Tuning a nanobody against a DUF3820 family protein

The target was a small DUF3820 family protein from a Desulfobacteraceae bacterium. The site combined a helical stretch, where charged side chains surrounded a phenylalanine, with neighboring loops.

Target sequence: MGGGDPMKMPYGKFKGQDIDKLPSGYLKWVAENFDESRGQGKAICKEADEEYQFREKTGTHFYEEMP

Starting nanobody: QVQLQESGGGLVQAGGSLRLSCAASGTTRGIYMRGWYRQAPGKEREFVAAIYSDGLTIYADSVKGRFTISRDNAKNTVYLQMNSLKPEDTAVYYCAVIYRAYGSYDPLIYWGQGTQVTVSS

Computed backbone of the complex, before any changes:
């Protein structure tokens, strides 16, 4: 929760990745849909929402590269 | 308080290259991202490229494959290598440092004075 250690995704397509390094499309999905009822889910949703809003305000969205 | 100084702008023909520099001085602790924005006449300032404190880089789609952001931590300087320049890249380019306060949705952005890049056809 602090500013020094971003949370990592616990499972899914980007398991093990820092939340603040997820592509914006997936980040938005996490903020809106990640299961808040289990584990650290509420904190993960909150951190994803905070990062998404940061990118909205700074223009720093990025998206998954397609093969 | 952080102070930013851009250099390296100028006039270049389409297809050419320029390298912009941004030296940071003063209080530089806690910077989350360093980056570049640009503003063409009559348009809003838009994001170009950034580098996270851990070295990860991100780019606007319009510059991917042509521009490269890099840094020299010893000099507190970031660079923007601009290759294959097009007339639509013409703008004032602004260096930015961005701080993030976790638990808040408000970024803090500090701007340089800007350097003009003009790409002629």
């Amino acid at each position: 929760m602090g500013g020094g250690d971003p949370m990592k995704m616990p499972y899914g397509k980007f398991k093990g990745q820092d939340i603040d390094k997820l592509p914006s499309g997936y980040l938005k999905w996490v903020a809106e849909n990640f299961d808040e009822s289990r584990g650290q889910g509420k904190a993960i949703c909150k951190e994803a929402d905070e990062e998404y809003q940061f990118r909205e305000k700074t223009g720093t969205h990025f998206y998954e590269e397609m093969p | 308080q952080v102070q930013l100084q851009e250099s390296g702008g100028g006039l270049v023909q389409a297809g050419g290259s320029l390298r912009l520099s941004c030296a940071a001085s003063g209080t530089t602790r806690g910077i989350y991202m360093r980056g570049w924005y640009r503003q063409a006449p009559g348009k809003e300032r838009e994001f170009v490229a950034a580098i996270y404190s851990d070295g990860l880089t991100i780019y606007a789609d319009s510059v991917k494959g042509r521009f490269t952001i890099s840094r020299d931590n010893a000099k507190n300087t970031v660079y923007l290598q601009m290759n294959s320049l097009k007339p639509e890249d013409t703008a004032v380019y602004y260096c930015a440092v961005i701080y993030r306060a976790y638990g808040s949705y408000d970024p803090l952005i500090y701007w340089g004075q800007g350097t003009q890049v003009t790409v002629s056809s």

Every structure and outcome here was computed, with designs judged on their predicted interfaces and none measured in an experiment. Residues are numbered sequentially along each chain, not by an antibody scheme.

In the starting model, the nanobody's CDR3 lay along the target helix from Glu50 to Thr58, and CDR1 reached target Asp20, Glu51 and Phe54. CDR2 met the target loops around Lys21 and Phe62, with framework residues extending the interface. Each design was made from the best one so far, the incumbent, and compared with it.

The first design, Y99F in CDR3, left predicted binding about the same. Tyrosine and phenylalanine both only grazed target Phe54, so the hydroxyl seemed to contribute little. The starting nanobody remained the incumbent.

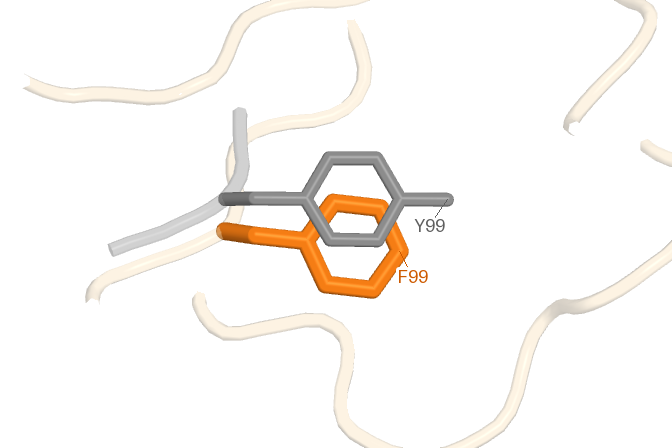
Y99F, with the old side chain in gray and the new in orange; target residues, blue in other close-ups, are too distant to appear. Throughout, dashed lines are the polar contacts of just the one model drawn; some don't hold up in repeat predictions, and the text doesn't count them.

M33Y in CDR1 was predicted to weaken binding sharply. The binder's Met33 had rested against target Phe54 and Thr60, and with tyrosine the complex could not be modelled reliably. A rigid ring may not have fitted where a flexible chain had.

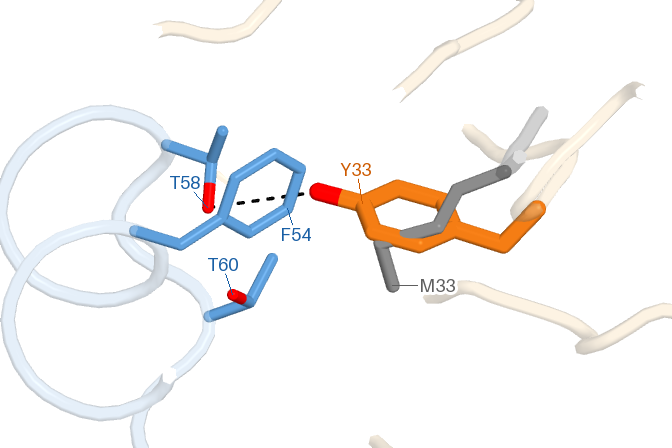
M33Y beside target Phe54, Thr58 and Thr60.

Y32K+Y105V+D106I was predicted to strengthen binding. In CDR1, Tyr32 had hydrogen-bonded to target Asp20 and Glu51; lysine formed salt bridges with them and still lay against Phe54. A positive charge plausibly suited this acidic spot.

In CDR3, Val105 kept the tyrosine's contacts with target Glu50, Gln53 and Lys57, while Ile106 exchanged a salt bridge to Lys57 for packing. The binder's Arg100 also gained a salt bridge to target Glu50, though some packing was lost elsewhere. This comparison alone could not divide the credit, and all three changes entered the new incumbent.

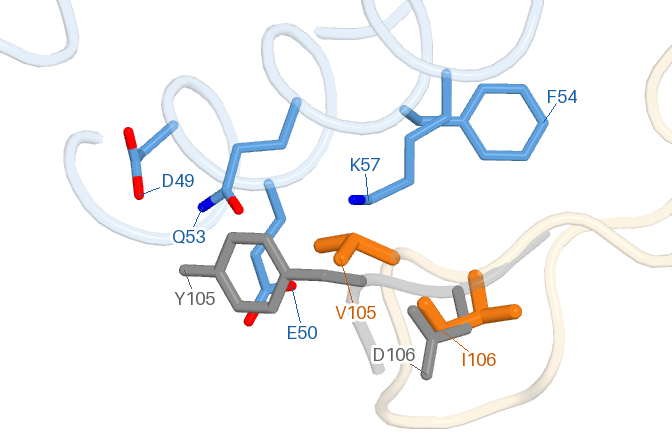
Y105V and D106I with target Asp49, Glu50, Gln53, Phe54 and Lys57.

Y52R+D54N+R100G weakened predicted binding. In CDR2, Arg52 gave up the tyrosine's hydrogen bond to the target Asp20 backbone and paired with Glu51, but sat near the target's positive Arg55. Binder Asn54 hydrogen-bonded to target Asp20 while losing the salt bridge to Lys21. Gly100 dropped the arginine's hold on target Glu50, Glu51 and Phe54. Any of these losses could have mattered.

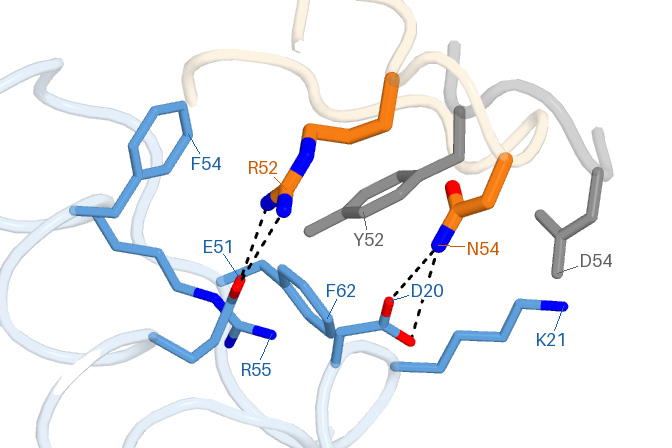
Y52R and D54N among target Asp20, Lys21, Glu51 and Arg55.

A101R made no appreciable difference to predicted binding. Neither side chain at this CDR3 position engaged the target consistently, so the added charge apparently had no partner. The change was not kept.

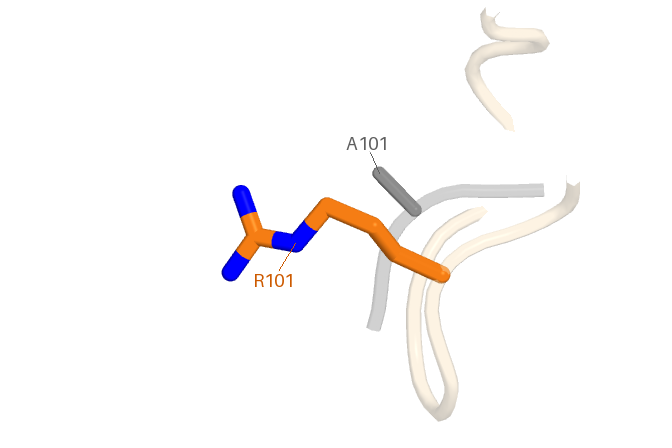
A101R, with no target residue near enough to show.

D54R+V105M+I106L was predicted to weaken binding greatly. Binder Arg54 formed salt bridges with target Asp18 and Asp20, but put a positive charge beside Lys21, the aspartate's former partner. On the helix, binder Met105 retained target Glu50 and lost Gln53 and Lys57, while Leu106 still touched Lys57. New salt bridges did not guarantee a better design.

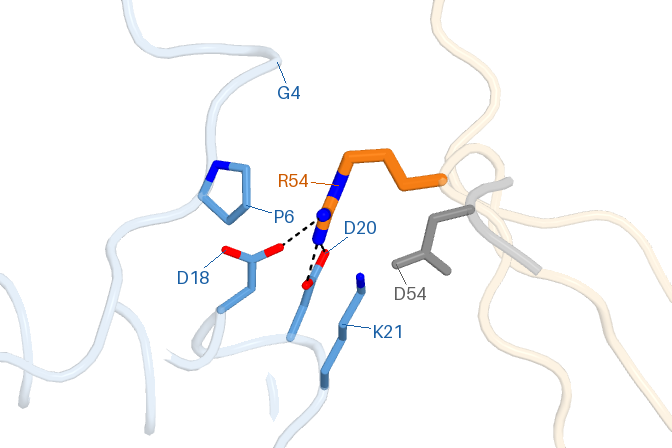
D54R near target Pro6, Asp18, Asp20 and Lys21.

With I106E, predicted binding was essentially unchanged. Glutamate lay against target Lys57 as isoleucine had, and added a salt bridge. Exposed ion pairs often gain little because water already solvates the charges, which may have been the case here. The incumbent kept Ile106.

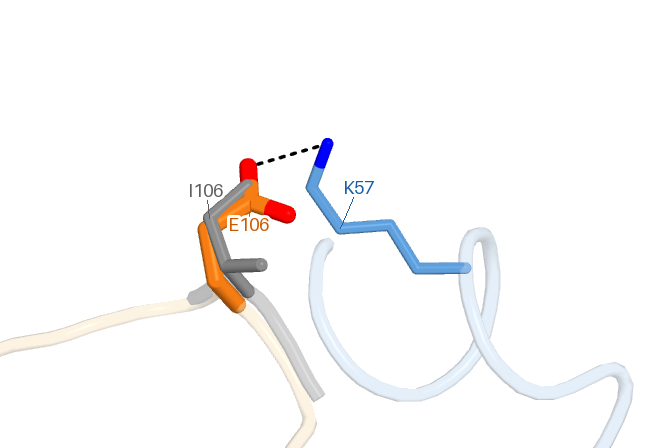
I106E next to target Lys57.

K32N+Y52H+V105E brought a large drop in predicted binding. Binder Asn32 lost the salt bridges to target Asp20 and Glu51, and His52 had no stable contact where tyrosine had met Asp20 and Lys21. Binder Glu105 traded packing along the helix for a backbone hydrogen bond to target Lys57. With contacts lost in every CDR, no single change could be blamed.

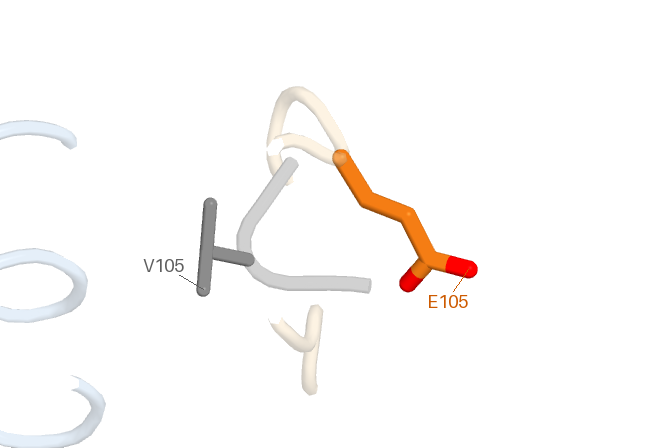
V105E, with the old binder overlaid on the new pose and no target residue close enough to draw.

L56I+V105I+P107L was predicted to weaken binding severely. The incumbent's Leu56 had touched target Lys21, its Val105 had lain on the helix, and its Pro107 had nestled against target Phe54, Lys57 and Thr58. The new complex was too uncertain to read contacts from. Losing proline may have loosened CDR3, but that change was never tested alone.

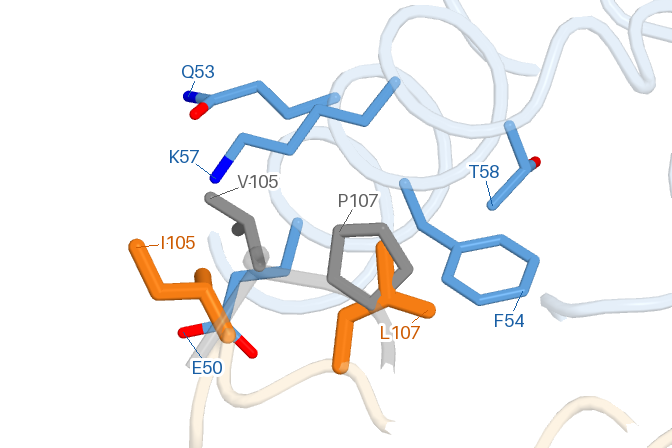
V105I and P107L with target Glu50, Gln53, Phe54, Lys57 and Thr58.

M33A was predicted to weaken binding. The incumbent's Met33 reached target Thr60, whereas alanine made no lasting contact. Together with the tyrosine result, this suggested a space suited to a flexible side chain of medium size.

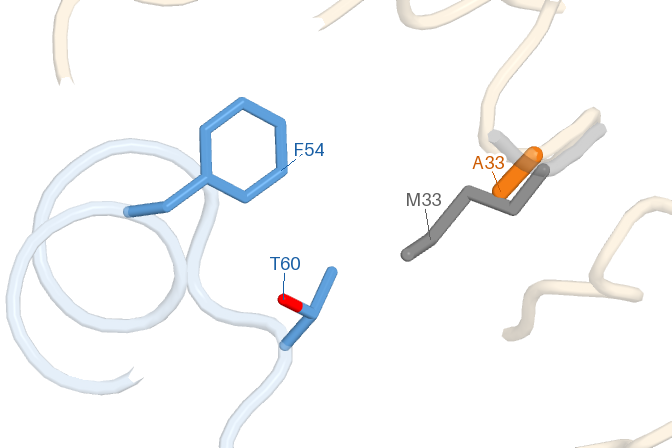
M33A beside target Phe54 and Thr60.

I98Y in CDR3 weakened predicted binding by a wide margin. Binder Ile98 had sat against target Phe54, and tyrosine left the nanobody without a dependable placement. The larger ring probably crowded this part of the interface.

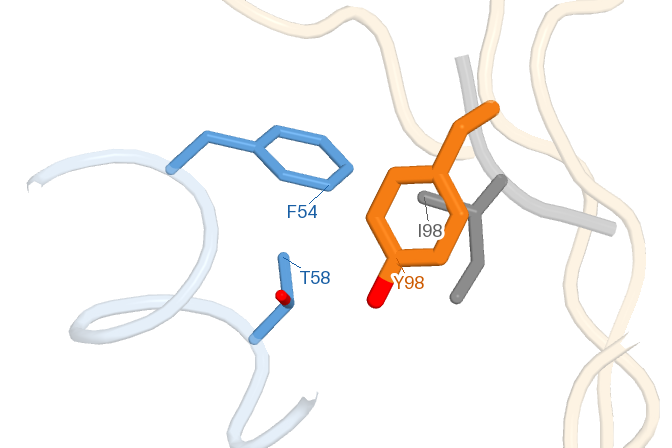
I98Y facing target Phe54 and Thr58.

K32Y, a return to the starting residue, was predicted to weaken binding. Tyrosine still touched target Phe54, but a hydrogen bond to Glu51 replaced the salt bridges to Asp20 and Glu51. The binder's Arg100 also lost its bridge to target Glu50. This reversal isolated position 32 and supported a contribution from the lysine itself, most likely through its charge.

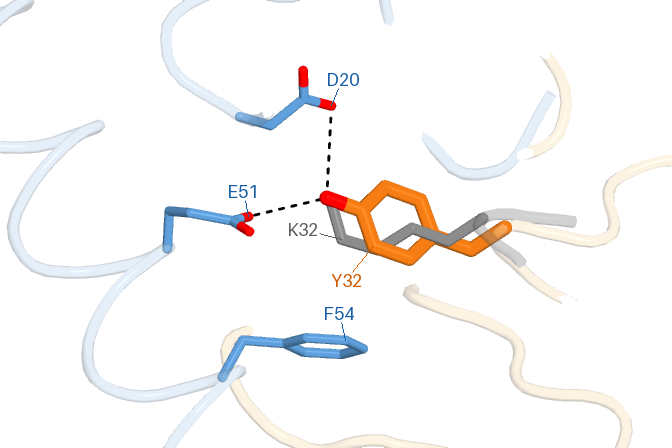
K32Y with target Asp20, Glu51 and Phe54.

Y52W+V105L+I106S left predicted binding much weaker. Binder Trp52 spread over target Asp20, Lys21 and Phe62 but lacked the tyrosine's hydrogen bond to the backbone. In CDR3, Leu105 and Ser106 only brushed target Lys57, and Arg100 came away from target Phe54. A looser fit along the helix may have outweighed anything the larger ring offered.

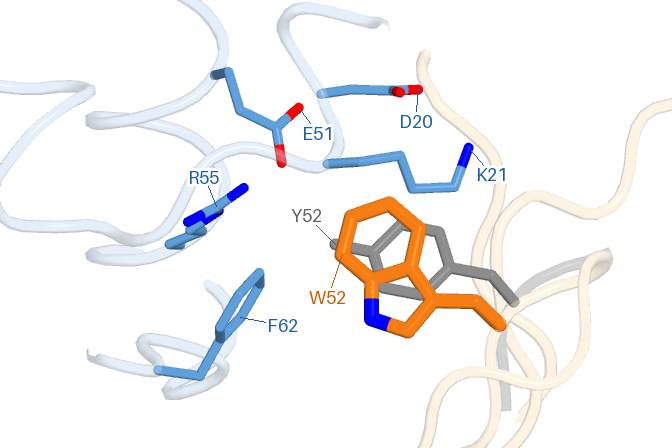
Y52W among target Asp20, Lys21, Glu51, Arg55 and Phe62.

I98A+Y99L+V105Y was predicted to weaken binding greatly. It shortened the binder side chain at 98 that had met target Phe54, and no trustworthy arrangement emerged. Position 99 had tolerated phenylalanine and the starting nanobody had carried Tyr105, so I98A was the likeliest cause, though it was not isolated.

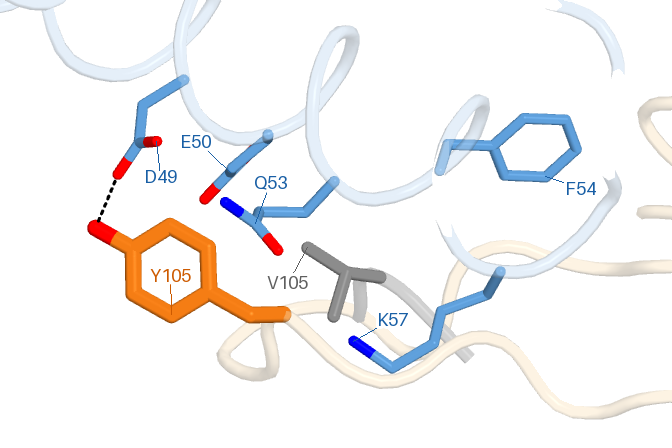
V105Y alongside target Asp49, Glu50, Gln53, Phe54 and Lys57.

V105D left predicted binding about level. Aspartate stayed against target Glu50 and Gln53 and formed a salt bridge with Lys57, while the binder's Ile106 lost touch with that lysine. Gain and loss may have cancelled, and the incumbent retained Val105.

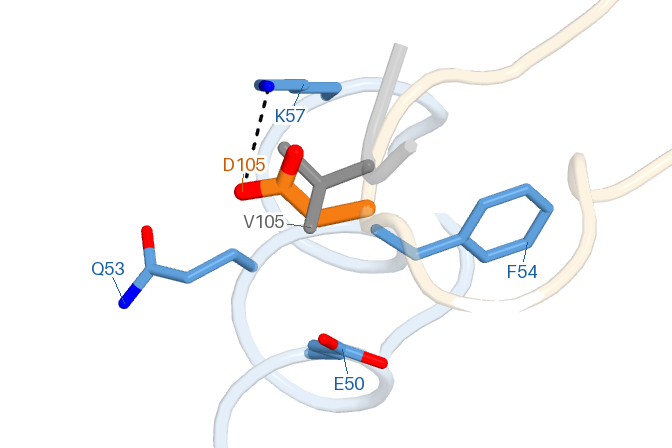
V105D with target Glu50, Gln53, Phe54 and Lys57.

L56F in CDR2 was predicted to strengthen binding. Leucine had touched only target Lys21, whereas phenylalanine also reached Phe62. The ring plausibly suited both the lysine's hydrocarbon stem and its aromatic neighbor. Elsewhere, binder Tyr52 settled against target Asp20, and binder Met33 lost contact with target Thr60. This design became the incumbent.

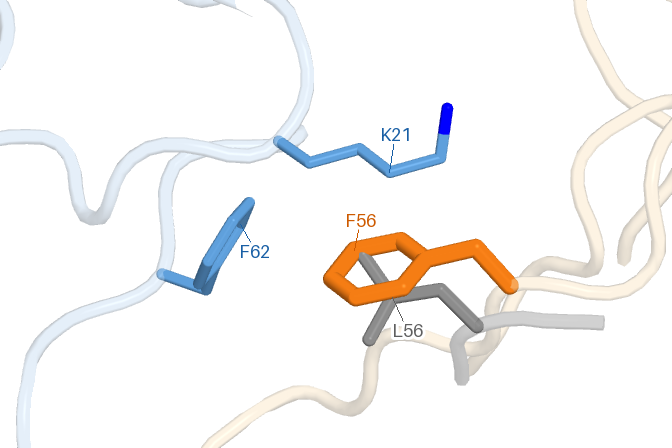
L56F beside target Lys21 and Phe62.

D54S weakened predicted binding. Binder Asp54 had formed a salt bridge with target Lys21, which serine scarcely reached. That pairing appeared to be worth more than relief from the nearby negative charge of target Asp18, and the aspartate stayed.

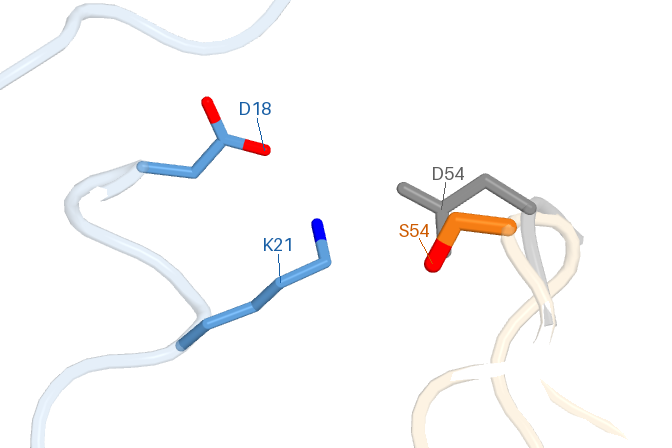
D54S near target Asp18 and Lys21.

The best design overall carried Y32K+L56F+Y105V+D106I. It was predicted to bind far better than the starting nanobody, with moderate confidence in the modelled interface.

Final nanobody: QVQLQESGGGLVQAGGSLRLSCAASGTTRGIKMRGWYRQAPGKEREFVAAIYSDGFTIYADSVKGRFTISRDNAKNTVYLQMNSLKPEDTAVYYCAVIYRAYGSVIPLIYWGQGTQVTVSS

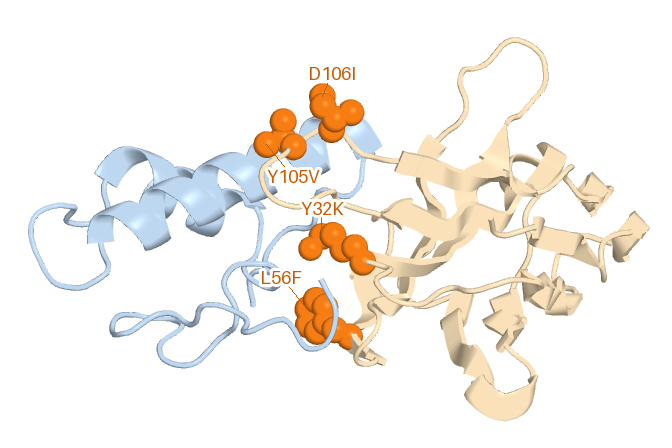
The final complex, with the target in pale blue, the binder in pale orange and side chains that differ from the start as orange spheres.

For this target, the predictions favored well-placed charges around closely fitted hydrophobic packing. The clearest preferences were lysine at binder position 32 for target Asp20 and Glu51, aspartate at 54 for target Lys21, and phenylalanine at 56 for target Lys21 and Phe62. They also favored keeping binder Ile98 against target Phe54, and keeping binder Met33, although the final contacts did not explain the methionine's value.

The binder's Tyr52 hydrogen-bonded to the target backbone, its Arg100 paired with target Glu50 and Glu51, and its Pro107 fitted against the helix. Designs replacing them fared worse, but always included other changes. Binder Tyr37, Phe47, Ile58 and Lys64 held the target stretch from Thr58 to Glu65 and went untested.

Binder positions 105 and 106, near target Lys57, accepted valine and isoleucine respectively, or an acidic residue at either one, and single changes at 99 and 101 made little difference. The predictions argued against tyrosine at 33 or 98, against trimming 33 to alanine, and against giving up the salt bridges made by binder Lys32 and Asp54.